# Mutating a nanobody against a Desulfovibrionaceae pyrophosphokinase

The starting design is a nanobody (VHH) that sits across two patches of its target, 2-amino-4-hydroxy-6-hydroxymethyldihydropteridine pyrophosphokinase from Desulfovibrionaceae. Structures and outcomes here all come from computational prediction, and nothing is measured.

Target sequence: MIYLALGANISGPAGPPETTIAAALKRIVQRGGLTLERASRVYRTEPQHVTAQPWFLNQVAAFKPGRDADMTPESLLEVLHAVEMELGRDRTWEIRFGPRSLDLDLLLFDNVVINTPRLTLPHPRMLERAFVLVPLKDIAPDLVLPTGESVQAALAELRYSVHNDVIRQ

Starting nanobody: QVQLQESGGGLVQAGGSLRLSCAASGSDLSNQEQTWYRQAPGKQREWVATMLNPDNAYYASSVEGRFTLSRDNAKNTVYLQMNSLKPEDTAVYYCNLPGKATDYWGQGTQVTVSS

The predicted pose of the binder on its target:
């Protein structure tokens, strides 16, 4: 099972954040030869660093390789990058931790553990992020990472709130 | 408090034109995204067009080339110019601004395109 995090807080060529995230799921399936197994609710989330920016929409989705996919973590990153470029407004520069038309993160790729300069799996910051763990719990409440951490236990260690699908951390 | 008021809807024949207005109070539109949505009877609300900033606008494929966004900052108003209207464009059109926990919505303006 492949888990991806999707986020957006400004509009792009596919429209507002909600329509951009929906378009991204479709493009990941098509370009990656993947099957969408589950998608979480879409949450509205408070920005963590540059707080003057618009709030994000965040979602987590689970995928499997299609019948003919020779998908690797590295080839999936290439797909994710291509989808970000296609849907990301074609801007030359965005500020660090600032507004983004689309952000795609690879969270988990089956039970693969990678620790290289180009790729860390499980995603190195996923256990600190309520905007990842809350949606991930929607679709995989009993998930244990290949490194041994429980999603529910990690979420219990965070300070956050959820109200009407709005996350504050 | 942010408030949005749409106007300019009405009945028009196919091939005709209308200009919708979205006037805002409690927020300065000059530095904000503004989005038009529409909802036809029995259908889900759909994205129509977004003005990101004065130099950038995005359009749904169904309206691209026919609809044009513009803004009058002095009046704090965004316009949707709708040309070459089709019966399929019949809907209630809503003005939207992004918010924090929730967005801001106008009450909507009816556009009816007769064949």
């Amino acid at each position: 099972m492949i888990y991806l995090a999707l986020g957006a807080n400004i509009s792009g060529p596919a429209g507002p954040p909600e329509t951009t995230i929906a378009a991204a799921l479709k493009r990941i399936v098509q370009r990656g030869g993947l099957t969408l197994e589950r998608a979480s609710r879409v949450y509205r989330t408070e920005p963590q660093h540059v707080t003057a920016q618009p709030w994000f929409l965040n979602q987590v989705a689970a995928f499997k390789p299609g019948r003919d996919a020779d998908m690797t973590p590295e080839s999936l990153l290439e797909v994710l990058h291509a989808v970000e470029m296609e849907l990301g407004r074609d801007r030359t520069w965005e500020i660090r931790f600032g507004p983004r038309s689309l952000d795609l993160d690879l969270l988990l790729f089956d039970n693969v553990v990678i620790n290289t300069p180009r790729l860390t799996l499980p995603h190195p910051r996923m256990l600190e992020r309520a905007f990842v763990l809350v949606p991930l719990k929607d679709i995989a409440p009993d998930l244990v990472l290949p490194t041994g951490e429980s999603v529910q236990a990690a979420l219990a260690e965070l300070r956050y709130s959820v109200h009407n699908d709005v996350i504050r951390q | 408090q942010v408030q949005l008021q749409e106007s300019g809807g009405g009945l028009v024949q196919a091939g005709g034109s209308l200009r919708l207005s979205c006037a805002a109070s409690g927020s300065d539109l000059s530095n904000q995204e503004q989005t038009w949505y529409r909802q036809a009877p029995g259908k889900q609300r759909e994205w129509v067009a977004t003005m990101l900033n004065p130099d950038n606008a995005y359009y749904a494929s169904s309206v691209e080339g026919r609809f044009t966004l513009s803004r009058d900052n002095a009046k704090n108003t965004v316009y949707l110019q709708m040309n070459s209207l089709k019966p399929e464009d019949t809907a209630v059109y809503y003005c939207n601004l992004p918010g924090k926990a929730t967005d801001y919505w106008g009450q909507g303006t009816q556009v009816t395109v007769s064949s």

Numbering runs sequentially along each chain, with no antibody scheme applied. One patch centres on the target loop from I10 to P16. The binder's E33 (CDR1) hydrogen bonds to S11 and touches I10, while T50 and Y58 (CDR2) and framework residues Y37 and W47 line the loop. Binder L52 and Y58 also reach target R89.

CDR3 covers the other patch. Binder K100 lies against target W55, A101 touches V166 and hydrogen bonds to R44 through its backbone, and D103 forms a salt bridge with R44.

Each variant is compared with the template, meaning the best design so far.

## 1. E33I

E33I, in CDR1, is expected to reduce affinity sharply. The glutamate hydrogen bonds to both the backbone and side chain of target S11, which isoleucine's hydrocarbon side chain cannot do. The variant has no reliable placement on the target, so the lost bonds are a likely cause rather than a demonstrated one.

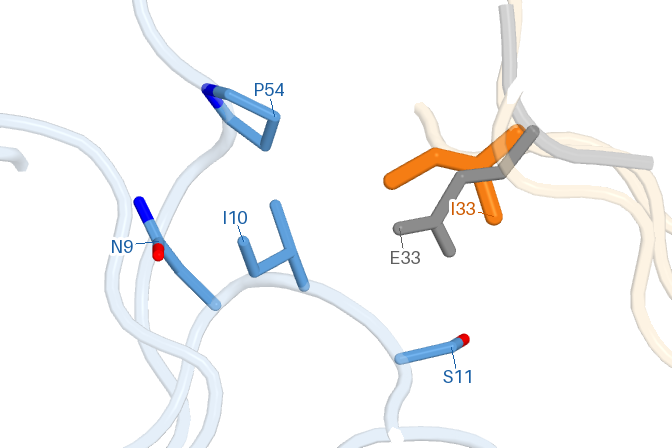
E33I overlaid on the template's pose, with the old side chain in gray, the new one in orange and target N9, I10, S11 and P54 in blue. Only one of the repeated predictions is pictured each time, with dashes for its possible hydrogen bonds; the text follows the consensus of the predictions, so the two can differ.

## 2. E33L

With E33L, predicted affinity falls steeply. Leucine branches farther from the backbone than isoleucine, yet it too yields no dependable binding mode. Greasy contact with target I10 apparently cannot replace the polar bonds to S11.

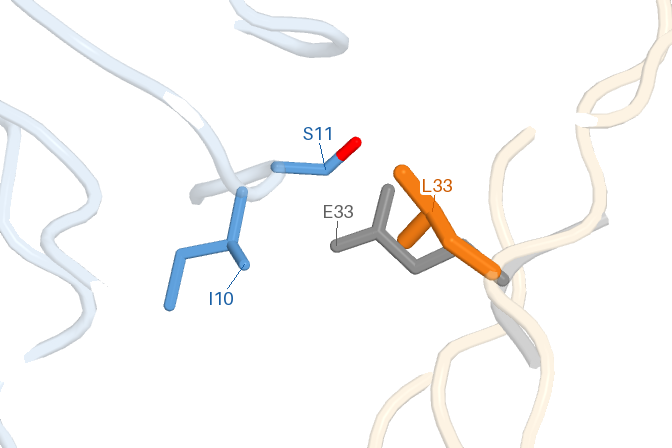
E33L overlaid on the template's pose, beside target I10 and S11.

## 3. Y58F

Y58F, in CDR2, is expected to leave affinity essentially unchanged. Removing the hydroxyl costs the contact with target R89, but the ring still rests on G12 and P13. Glycine exposes backbone and proline offers a nonpolar ring, both good surfaces for an aromatic group, so the ring probably does the useful work. The template keeps its tyrosine.

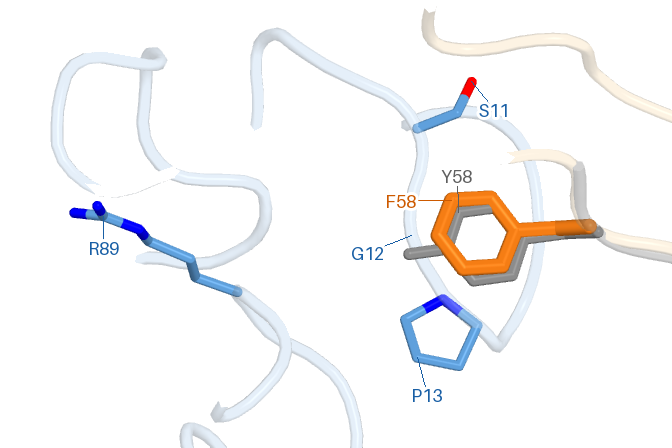
Y58F with target S11, G12, P13 and R89.

## 4. E33Y

A large loss of affinity is expected from E33Y. Tyrosine can hydrogen bond, but its hydroxyl sits at the end of a rigid, bulky, neutral ring. The complex becomes uncertain, which suggests that a polar tip alone cannot reproduce glutamate's fit against target I10 and S11.

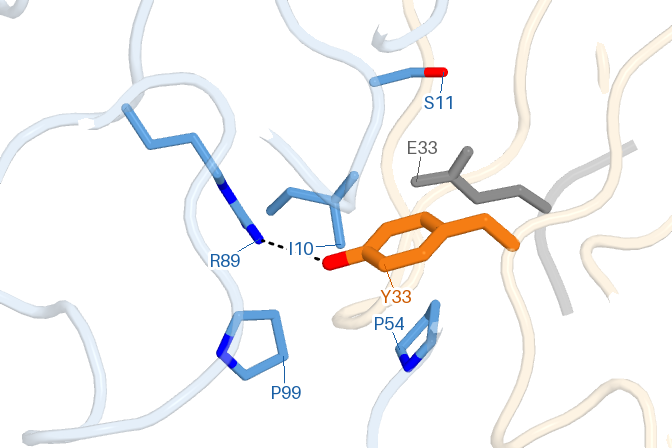
E33Y near target I10, S11, P54, R89 and P99.

## 5. A101I

A101I, in CDR3, is expected to reduce affinity. Isoleucine only grazes target R44 and V166, and alanine's backbone hydrogen bond to R44 is gone. At the other patch, binder E33 loses its packing against I10 and S11, and T50 loses its contact with S11. The larger side chain may be shifting the whole nanobody.

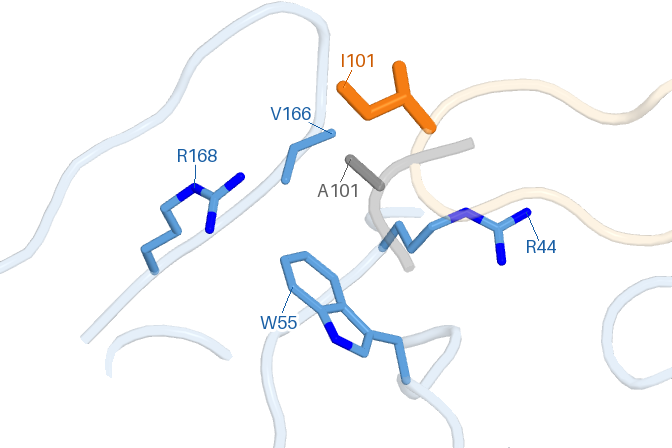
A101I among target R44, W55, V166 and R168.

## 6. A101N

Predicted affinity drops heavily with A101N, and the model no longer settles on a position for the binder. Asparagine puts a larger, polar amide where a methyl group meets target V166. Both its size and its need for hydrogen-bond partners could count against it.

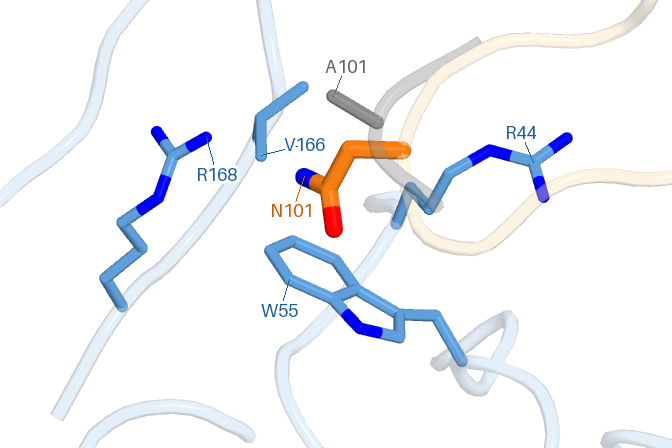
A101N overlaid on the template's pose, near target R44, W55, V166 and R168.

## 7. T50R

T50R, in CDR2, is expected to reduce affinity greatly. The compact threonine sits directly against target S11, whereas the arginine variant cannot be placed with confidence. A long, charged side chain plausibly lacks room this close to the loop.

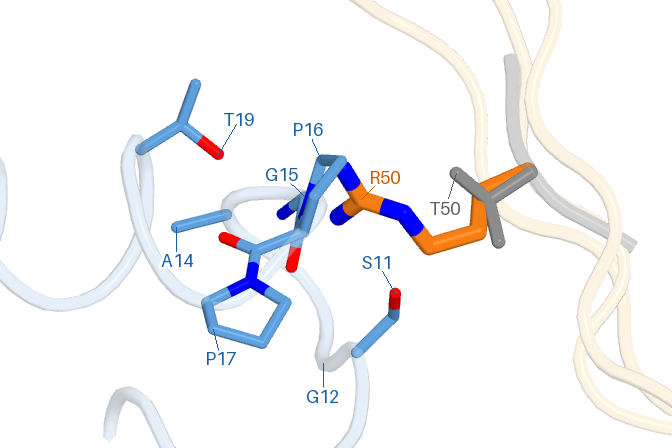
T50R overlaid on the template's pose, along target S11, G12, A14, G15, P16, P17 and T19.

## 8. Y58E

Y58E brings a large expected reduction in affinity. Glutamate might in principle pair with target R89, but no trustworthy complex emerges. Since phenylalanine is tolerated here, the likely problem is trading the ring that covers target G12 and P13 for a charge.

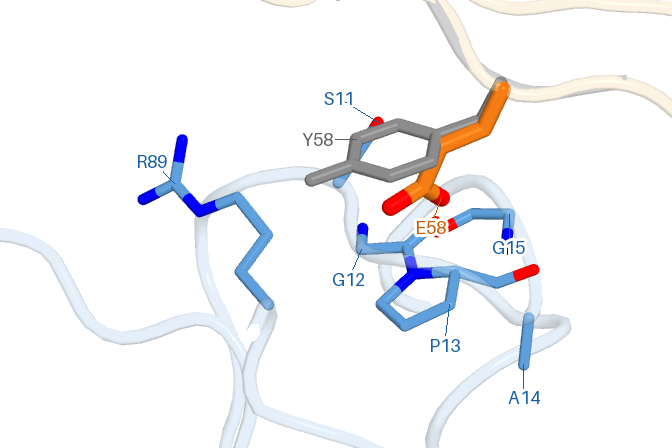
Y58E overlaid on the template's pose, near target S11 to G15 and R89.

## 9. A101V

A101V is expected to lower affinity. Valine keeps the backbone hydrogen bond to target R44 and the contact with V166, and even adds contact with W55, so the contacts do not explain the loss. All three replacements are larger than alanine and all fare worse, hinting at a preference for a small residue.

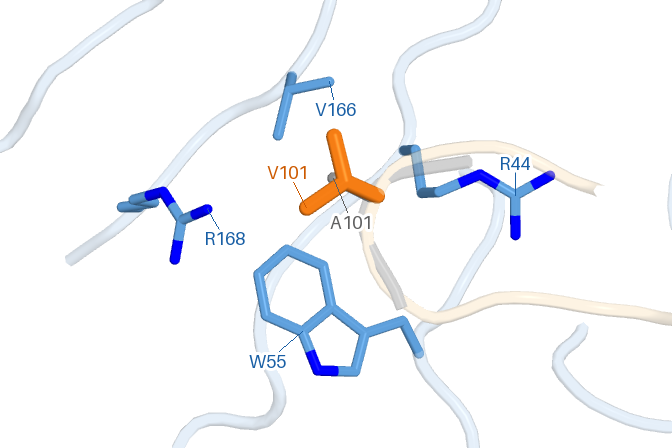
A101V with target R44, W55, V166 and R168.

## 10. K100L

K100L, in CDR3, is expected to cut affinity substantially. Lysine lies against target W55, where its flexible chain and positive charge both suit an aromatic ring. Leucine is shorter, branched and neutral, and it leaves the docking uncertain. Hydrophobicity alone seems insufficient here.

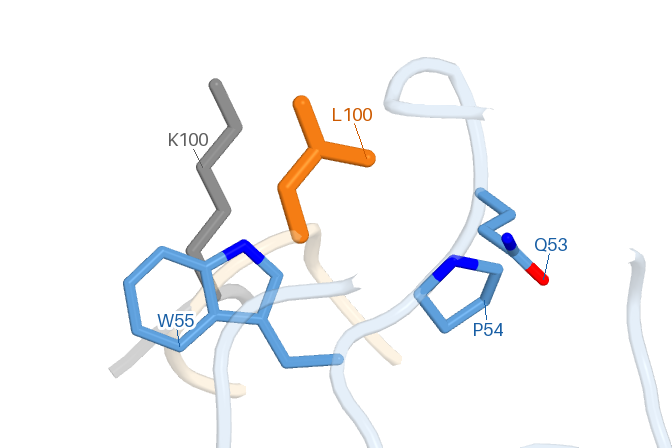
K100L beside target Q53, P54 and W55.

## 11. E33D

Even the conservative E33D is expected to reduce affinity severely. Aspartate keeps the charge but is one methylene shorter, and it gives no reliable binding mode. Taken with the other mutations here, this suggests that bonding to target S11 takes both a carboxylate and glutamate's reach.

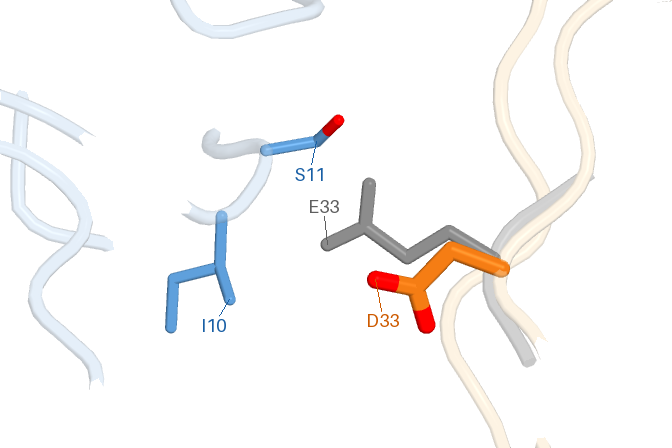
E33D overlaid on the template's pose, beside target I10 and S11.

## 12. L52F

L52F, in CDR2, is expected to enhance affinity. Like leucine, phenylalanine contacts target R89, but its flat ring is a better chemical match for arginine's guanidinium group. Binder E33 also gains a salt bridge with R89, so some of the benefit may be indirect. This variant becomes the template.

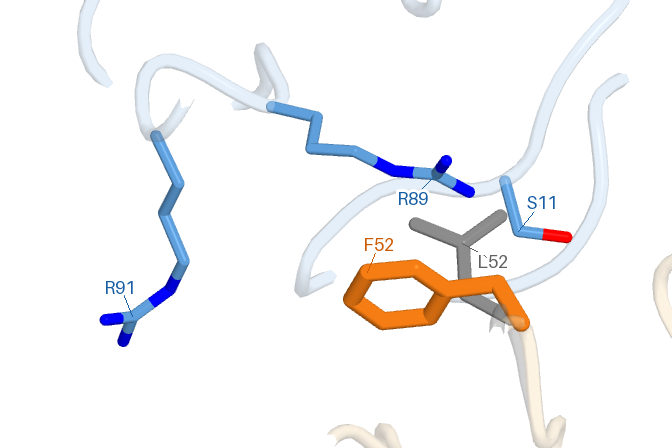
L52F with target S11, R89 and R91.

## 13. K100F

On the new template, K100F is expected to reduce affinity markedly. A phenyl ring could conceivably stack on target W55, yet the binder's placement becomes unreliable. As with leucine, the loss of lysine's charge, flexibility or both may be responsible.

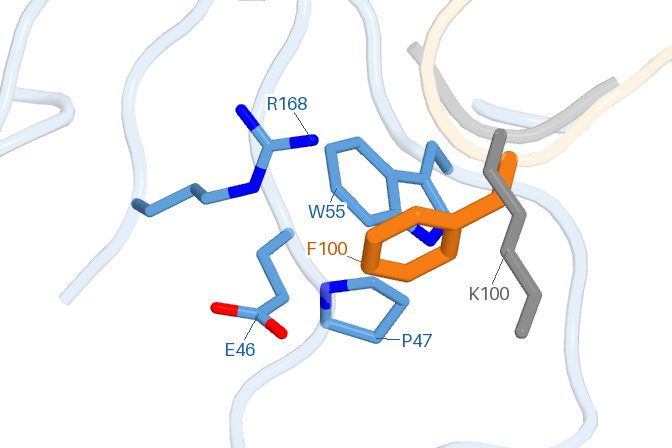
K100F overlaid on the template's pose, near target E46, P47, W55 and R168.

## 14. G99K

A steep fall in predicted affinity follows G99K, in CDR3. Glycine and lysine both make only glancing contact with target R44 and W55, so the contacts offer no explanation. Glycine can adopt backbone angles that other residues resist, and CDR3 may need that freedom.

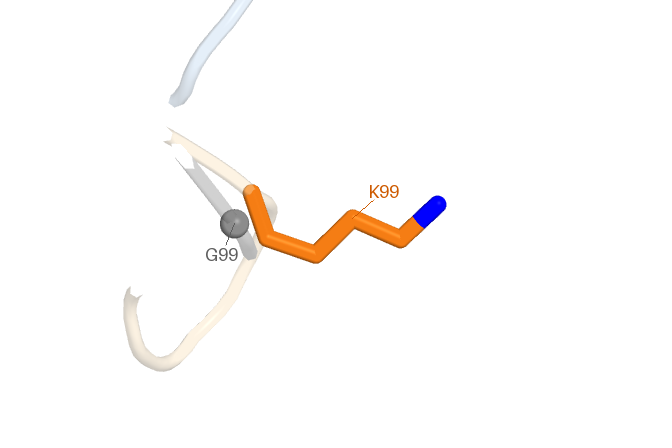
G99K, with no target residue close enough to be drawn.

## 15. N56E

N56E, in CDR2, is expected to weaken affinity considerably. The asparagine has no persistent contact with the target, yet replacing it leaves the complex poorly defined. No lost contact accounts for this, though asparagine might help shape the CDR2 turn.

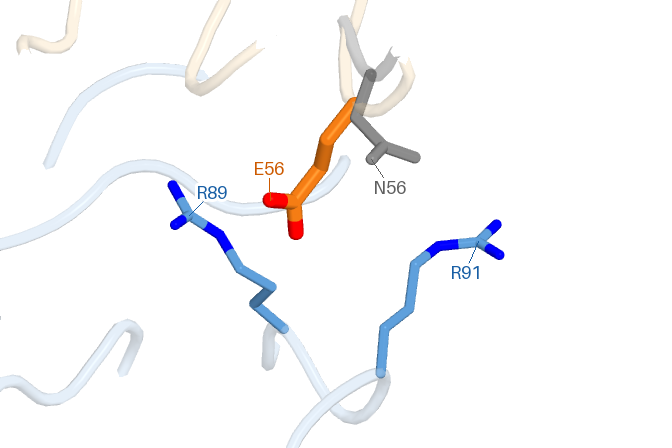
N56E overlaid on the template's pose, near target R89 and R91.

## 16. T35R

T35R, at the end of CDR1, is expected to enhance affinity. Threonine hardly reaches target P16, whereas the longer arginine lies against it. New hydrogen bonds also appear from binder Y37 to target E18, from T50 to S11, and from the K100 backbone to R44.

Meanwhile, target R89 loses its salt bridge with binder E33 and its contact with F52. The gain may therefore reflect a reseating of the whole interface as well as the P16 contact. T35R joins L52F in the template.

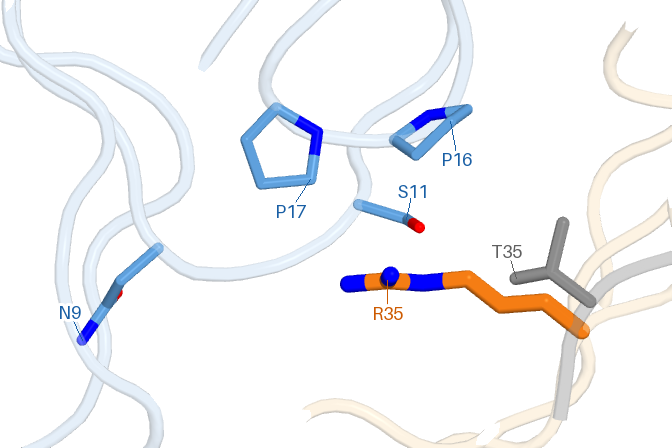
T35R with target N9, S11, P16 and P17.

## The resulting design

The best design overall carries T35R and L52F. Its interface is confidently modelled, and its expected affinity is far higher than that of the start.

Final sequence: QVQLQESGGGLVQAGGSLRLSCAASGSDLSNQEQRWYRQAPGKQREWVATMFNPDNAYYASSVEGRFTLSRDNAKNTVYLQMNSLKPEDTAVYYCNLPGKATDYWGQGTQVTVSS

Binder F52 now rests against target S11. In CDR3, P98 touches target P54, and G99 forms a backbone-to-backbone hydrogen bond with W55.

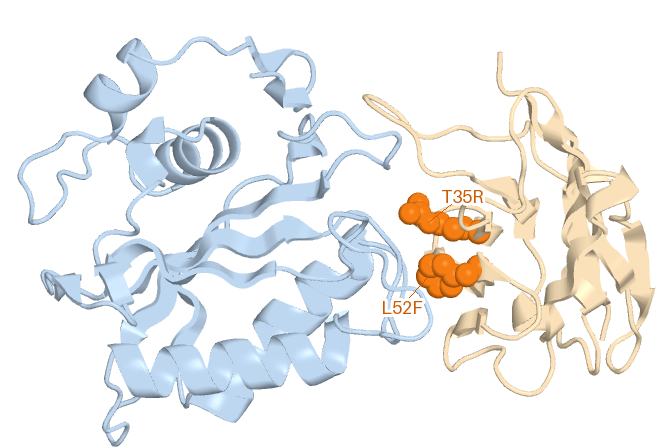
The final complex, with the target in pale blue, the binder in pale orange and the side chains changed by T35R and L52F as orange spheres.

## What this target wants from a binder

Along the target's I10 to P16 loop, the predictions favor precise hydrogen bonding flanked by broad packing. Target S11 is best served by glutamate at binder position 33, with a compact threonine at 50 and phenylalanine at 52. Position 58 needs an aromatic ring over target G12 and P13, with or without a hydroxyl, and arginine at 35 supplies the reach to P16. Binder Y37 and W47 also line this loop, though neither is tested by mutation. Contact with target R89 appears dispensable.

Around target R44, W55 and V166, the predictions favor the original CDR3: glycine at 99, lysine at 100 and a small alanine at 101. Backbone hydrogen bonds feature heavily here, alongside the untested salt bridge from binder D103 to R44.

They disfavor shortening or neutralizing binder E33, placing arginine at 50 or glutamate at 56 or 58, making position 100 hydrophobic, and adding bulk at 99 or 101.